# Side-chain replacements in a minibinder against a Skermanella response regulator

The target, a Skermanella response regulator or one domain of it: MRILIVEDDPLVALALRLYLTELGHTVVSTAADTNRVLQLADDGLEADLALVDLHLARGSCGIEAAVQLRYLSGIASVFLTSDAEGAHTARHAAIGCLIKPICGSRLAAALTALDTFVQGRIPHHIPDGLEVFPAAMSAACSTPLHRDGQSN

The starting binder, 92 residues long: NDYEEAKEEIKKLVFEKFDELIDEYDNDEDFKKKFKKLAKELVEKYKDDFDNKNELFQLLAAFFLMRAVKRDIPLDKFVELMKILEEVLEEQ

The predicted pose of the binder on its target:
Amino acid sequence: MRILIVEDDPLVALALRLYLTELGHTVVSTAADTNRVLQLADDGLEADLALVDLHLARGSCGIEAAVQLRYLSGIASVFLTSDAEGAHTARHAAIGCLIKPICGSRLAAALTALDTFVQGRIPHHIPDGLEVFPAAMSAACSTPLHRDGQSN
Amino acid sequence: NDYEEAKEEIKKLVFEKFDELIDEYDNDEDFKKKFKKLAKELVEKYKDDFDNKNELFQLLAAFFLMRAVKRDIPLDKFVELMKILEEVLEEQ
């Protein structure tokens, strides 16, 4: 998948980029704040998925970033966090969350399942560490309801 | 060329020593202590081969990550280790 990273800590962003690249994904860009997300959206950024840190620094919010990506770019977001309660309160803005700790095998399995959701399908199995929000289930079932040549 | 040979030597050493560390640690605190010792040894050995501390950091981080993904080290743990490596480089 083509993946956008939204993360304010440059060391975490580097680690995510390296992890995703090692797993065979393409990191199309990184944004440290919501202003950069707006710039990328204005520039017409294309990505299949955004991985969004729920808690950004300096007056930026992961929830706001996810909302901007959805409405401005049509990019689905997944939260990356240890704050499961915060992610649940924001489940309207994303298709799911990845609860830390995250290792390469759990990330790989989660991204496979998320790729299936992004394509408008439902995976056979939701791997450990991935929580799926109602928006992922609704999008998978509803968006291509009468456009079934690709789903089959 | 000599630069590519040096990188391959560093890669092999990182893979070997990091695997030994992963196989031998007792708990999380011991892991960090052993990693810090390893980071100091690697930085001491190669600091004079690089004009830029950030270049050495990026190279070591890349090789540690390649192994961490294969050894299934959690992302948070890896970030903690890279903070230790960054600290060690700043002490030089």

The target site combines a largely hydrophobic helical face, from Leu11 to Leu23, with a stretch from Lys100 to Ser105 that offers backbone hydrogen bonds. The binder meets it with helix 3, helix 4 and the loop between them. All structures and binding effects here are computed predictions, not experimental measurements.

1. Does L65M compromise recognition of the target? Result: No, predicted recognition improves. On binder helix 3, Leu65 rests against the target's Leu18 and Tyr19. The longer, more flexible methionine keeps both and reaches Glu22, which may outweigh the contact lost between binder Leu75 and target Ile102. This mutant becomes the current lead.

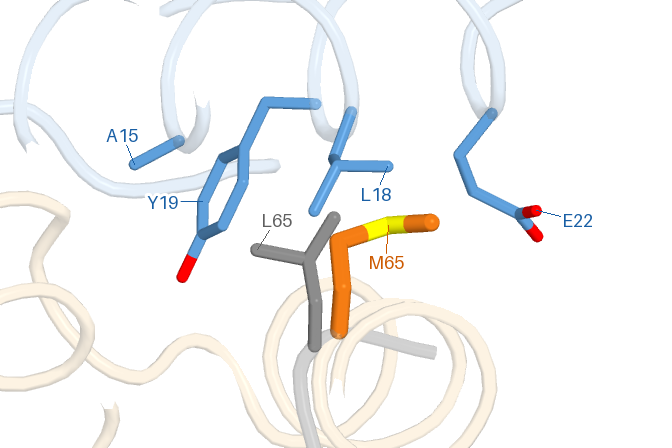
L65M, with the old side chain gray, the new one orange, and target Ala15, Leu18, Tyr19 and Glu22 blue. Dashes in these pictures mark polar contacts in a single prediction; the discussion ignores those that don't recur across predictions.

2. How does V79L fare against the current lead? Result: It is predicted to fare worse. Val79, on binder helix 4, covers target Leu11 and Val12. Leucine adds Ala15, but binder Met65 loses target Glu22 and binder Phe78 loses target Tyr19, suggesting that the extra bulk disturbs the surrounding fit. Valine stays.

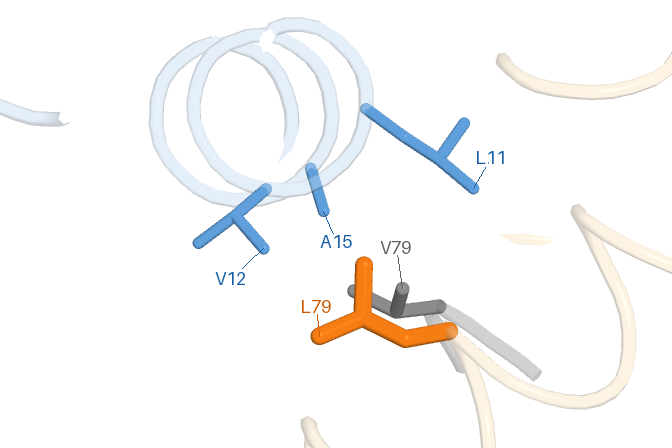
V79L beside target Leu11, Val12 and Ala15.

3. Should we prioritize A68E + V69A + F78M? Result: No, predicted binding falls sharply. In the current lead, Ala68 grazes target Tyr19, Val69 meets Tyr19 and Glu22, and Phe78 meets Ala15 and Tyr19. The mutant cannot be placed reliably on the target. Thinning the hydrophobic cover around that tyrosine may be responsible, but no single replacement can be blamed.

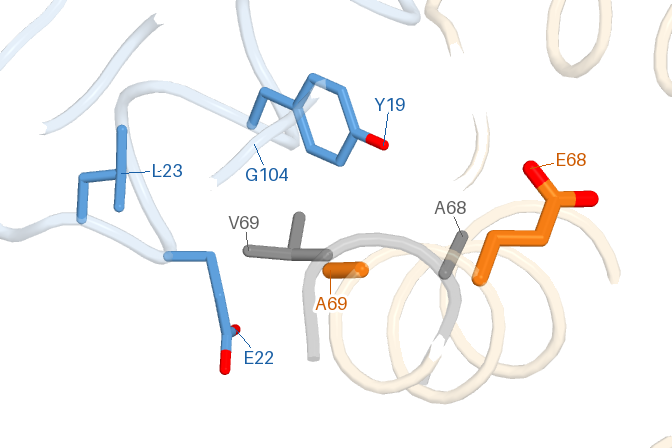
V69A and A68E with target Tyr19, Glu22, Leu23 and Gly104.

4. Can you tell whether L75I damages the interface? Result: Binding is expected to hold. At the start of binder helix 4, Leu75 nestles against target Ala15, Leu16 and Tyr19. Isoleucine exchanges the first two for Ile102 and keeps the backbone hydrogen bond to that target residue. The trade appears even, and leucine stays.

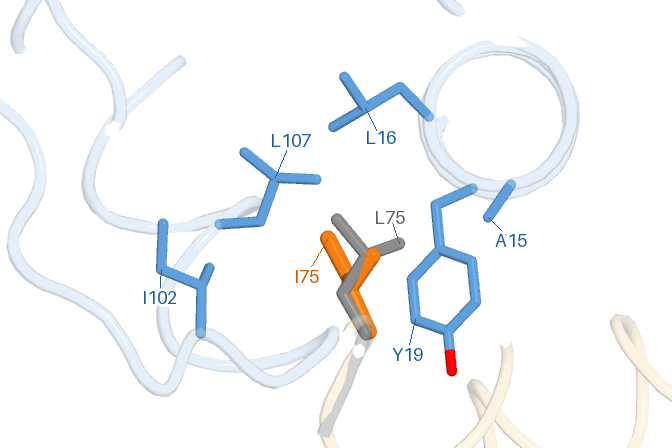
L75I among target Ala15, Leu16, Tyr19, Ile102 and Leu107.

5. Is D72F an upgrade? Result: No, it is a large predicted downgrade. Asp72, in the binder loop, lies against target Cys103 and hydrogen-bonds to the backbone of Gly104 and Ser105 and to the Ser105 side chain. A small carboxylate suits such a helix start, where backbone amides lack partners. Phenylalanine cannot make these bonds, probably explaining why no dependable bound arrangement emerges.

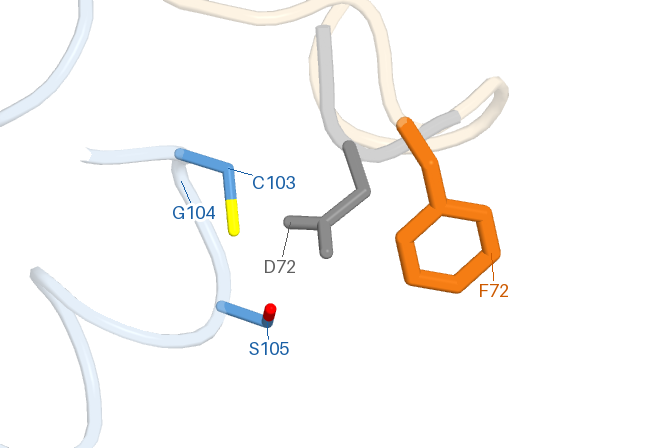
D72F next to target Cys103, Gly104 and Ser105.

6. Does M66K + P74S compromise recognition? Result: No, modelled recognition improves. On binder helix 3, Lys66 keeps methionine's contact with target Glu22 and adds a salt bridge to it. In the loop, Ser74 only brushes the target, as proline does in the current lead. Neighboring contacts shift both ways, and we cannot assign the gain to either replacement. Both are carried forward.

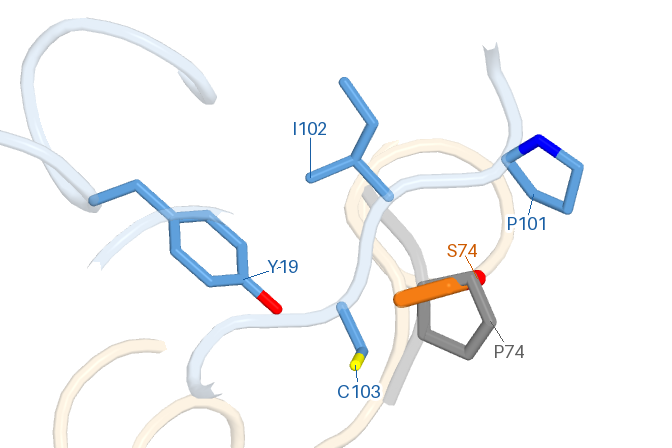
P74S near target Tyr19, Pro101, Ile102 and Cys103.

7. How does D76E compare with the current lead? Result: It fares better in the prediction. Asp76, on binder helix 4, pairs with target Lys100 in the starting design but by now rests only on Pro101. Glutamate contacts both and hydrogen-bonds to the target's Ile102 backbone, plausibly thanks to its extra methylene. It joins the current lead.

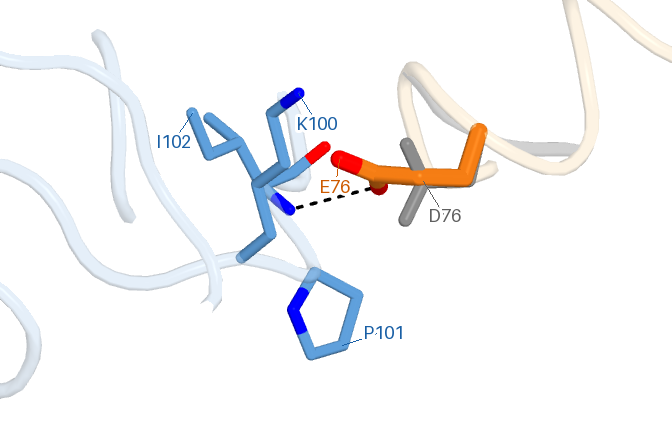
D76E alongside target Lys100, Pro101 and Ile102.

8. Should K83E take priority when we choose binders to make? Result: There is no particular reason, as predicted binding is about unchanged. Lysine and glutamate both lean on target Leu11 from binder helix 4, so the carbon stem probably matters more than the charge. Lysine stays.

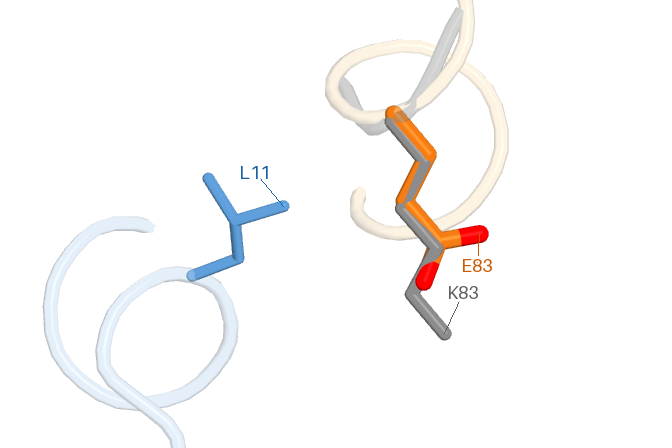
K83E beside target Leu11.

9. Would you say Q58T + F78L + K83Q damages the interface? Result: Yes, computed binding suffers greatly. Binder position 58 loses its faint touch on target Leu14, position 78 trades Ala15 and Leu18 for Tyr19, and position 83 nearly lets go of Leu11. The salt bridge to target Glu22 also disappears. Removing the aromatic ring may loosen the hydrophobic center, although its effect is not isolated.

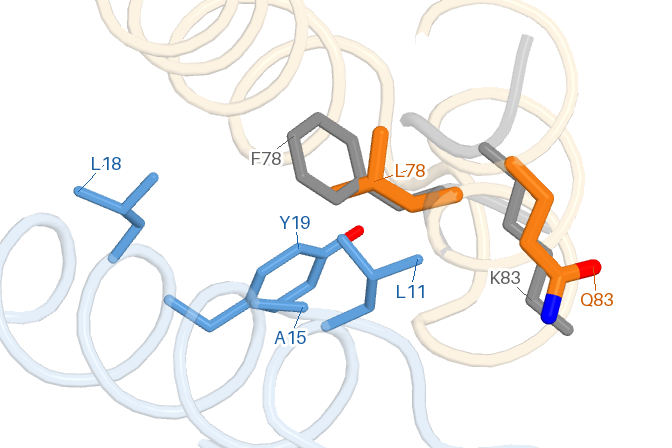
F78L and K83Q with target Leu11, Ala15, Leu18 and Tyr19.

10. Is L75H an upgrade? Result: No, it is modelled as a steep downgrade. Histidine keeps leucine's contacts with target Ala15, Leu16 and the Ile102 backbone, and even adds hydrogen bonds to the backbone of Val12 and Leu16. However, it leaves Tyr19. Burying a polar ring in this greasy pocket probably costs more than the new bonds repay.

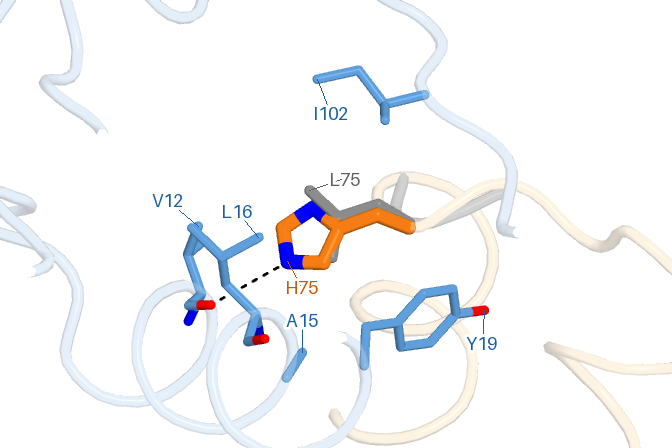
L75H among target Val12, Ala15, Leu16, Tyr19 and Ile102.

11. Does K66M + L75V + M82L compromise recognition? Result: No, recognition is predicted to improve. On binder helix 4, Met82 scarcely reaches target Leu11, whereas Leu82 settles against Leu11, Leu14 and Ala15. Val75 trades target Ala15 for side-chain contact with Ile102 and keeps its backbone bond. Met66 gives up the salt bridge to target Glu22, which thus seems dispensable here. Better hydrophobic fit may explain the joint gain, and all three enter the current lead.

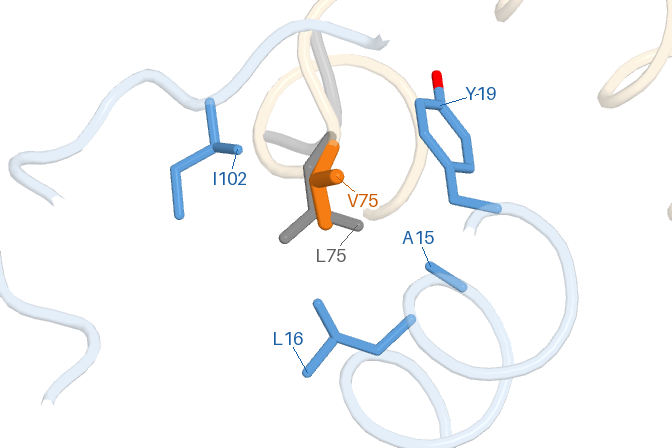
L75V with target Ala15, Leu16, Tyr19 and Ile102.

12. How does the V69R mutant fare by comparison? Result: Its predicted binding is worse. On binder helix 3, arginine retains valine's contacts with target Tyr19 and Glu22, adds Leu23, and forms a salt bridge with Glu22. These contacts do not explain the decline, though immobilizing a long, charged chain and stripping away its water can be costly. Valine stays.

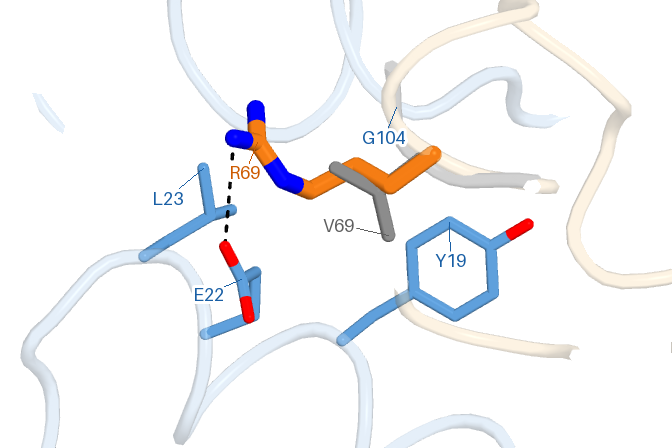
V69R facing target Tyr19, Glu22, Leu23 and Gly104.

13. Should we prioritize Q58R + D72Y + F78H? Result: No, expected binding drops a long way, and no trustworthy complex is found. Binder Gln58 only skims target Leu14 and Arg17, but Asp72 bonds to Gly104 and Ser105, and Phe78 covers Ala15 and Tyr19. The outcome echoes D72F, so losing the aspartate may suffice, though the other replacements could contribute.

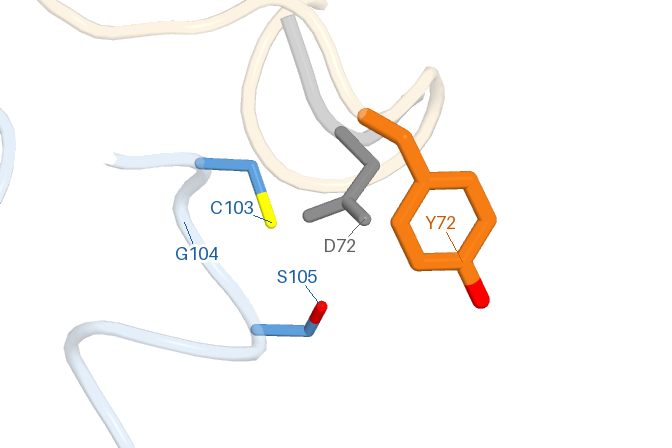
D72Y beside target Cys103, Gly104 and Ser105.

14. Can you tell whether A62K damages the interface? Result: No damage is predicted, and binding likely benefits. Ala62, on binder helix 3, has no consistent target contact, and lysine just grazes target Leu18. So light a touch does not account for the gain. The mutant becomes the current lead.

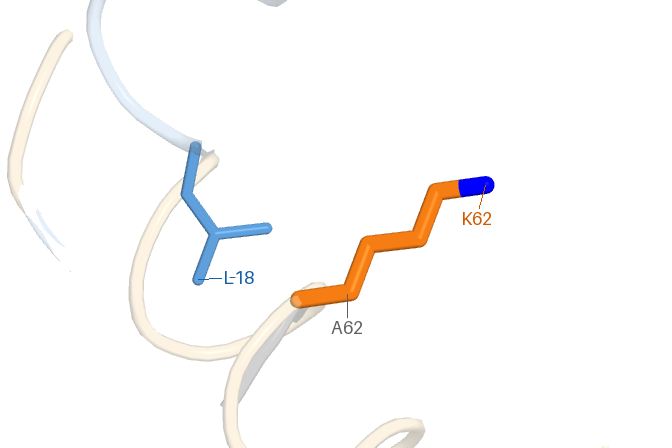
A62K near target Leu18.

15. Is M65L + V69W + S74Y an upgrade? Result: No, it is a major computed downgrade. Binder Leu65 keeps methionine's partners, Trp69 extends to target Leu23 and Gly104, and Tyr74 presses on Pro101, Ile102 and Cys103, which serine only skims. Meanwhile, binder Val75 loses target Leu16. The large rings may hinder close seating, but the three effects cannot be separated.

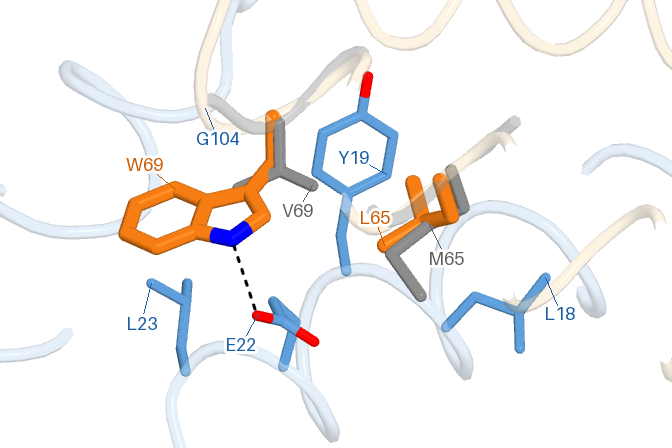
V69W and M65L with target Leu18, Tyr19, Glu22, Leu23 and Gly104.

16. Does K83Y compromise recognition? Result: No, predicted recognition is essentially unaffected. Tyrosine keeps lysine's contact with target Leu11 and adds a hydrogen bond to Asp9. Binder Phe57 and Glu86 gain contact with Leu11 while Val79 loses it, apparently for no net benefit. Lysine stays.

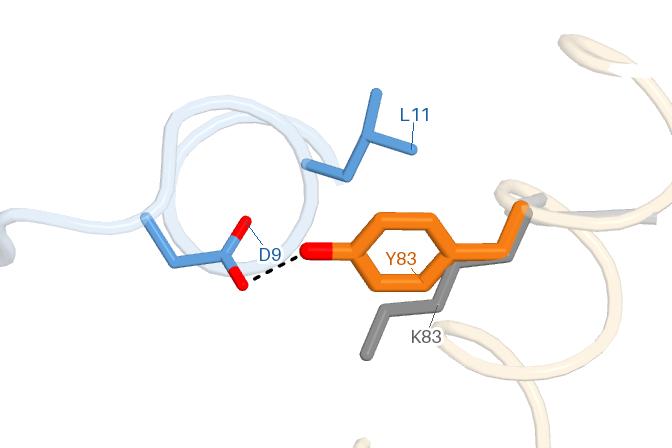
K83Y alongside target Asp9 and Leu11.

The best design overall is mutant 14, which carries A62K + L65M + P74S + L75V + D76E + M82L. Its modelled interface is confident, and it is predicted to bind far better than the starting design.

Its sequence: NDYEEAKEEIKKLVFEKFDELIDEYDNDEDFKKKFKKLAKELVEKYKDDFDNKNELFQLLAKFFMMRAVKRDISVEKFVELLKILEEVLEEQ

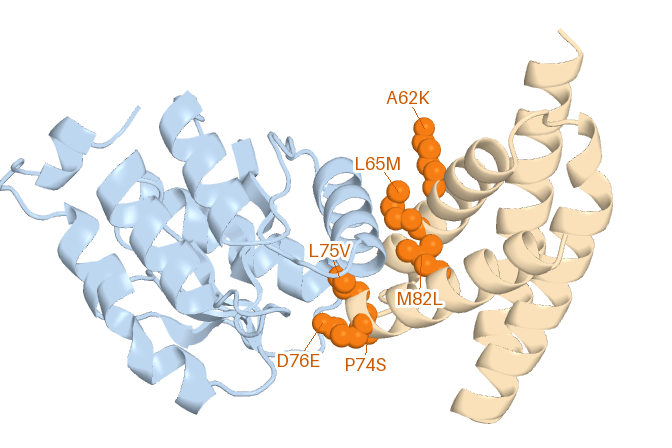
The final complex, with the target pale blue, the binder pale orange, and side chains that differ from the start as orange spheres.

What, then, does this target want from a binder? Along its Lys100 to Ser105 stretch, the predictions favor well-placed hydrogen bonds, supplied by the binder's Asp72, Glu76 and the backbone of position 75. Around target Tyr19, they favor hydrophobic cover: flexible Met65, compact Val69, aromatic Phe78 and an aliphatic residue at 75. Toward target Leu11, they favor Val79 and Leu82, although the evidence for positions 78 and 82 comes only from combined replacements. Lysine is preferred to alanine at binder position 62, while position 83 tolerates varied chemistry.

The predictions disfavor an aromatic ring at binder position 72, histidine at 75, leucine at 79, arginine at 69, and possibly large rings at 69 and 74 together. Several of these add contacts yet lower predicted binding, so a side chain's size and polarity appear to matter more than how much of the target it touches.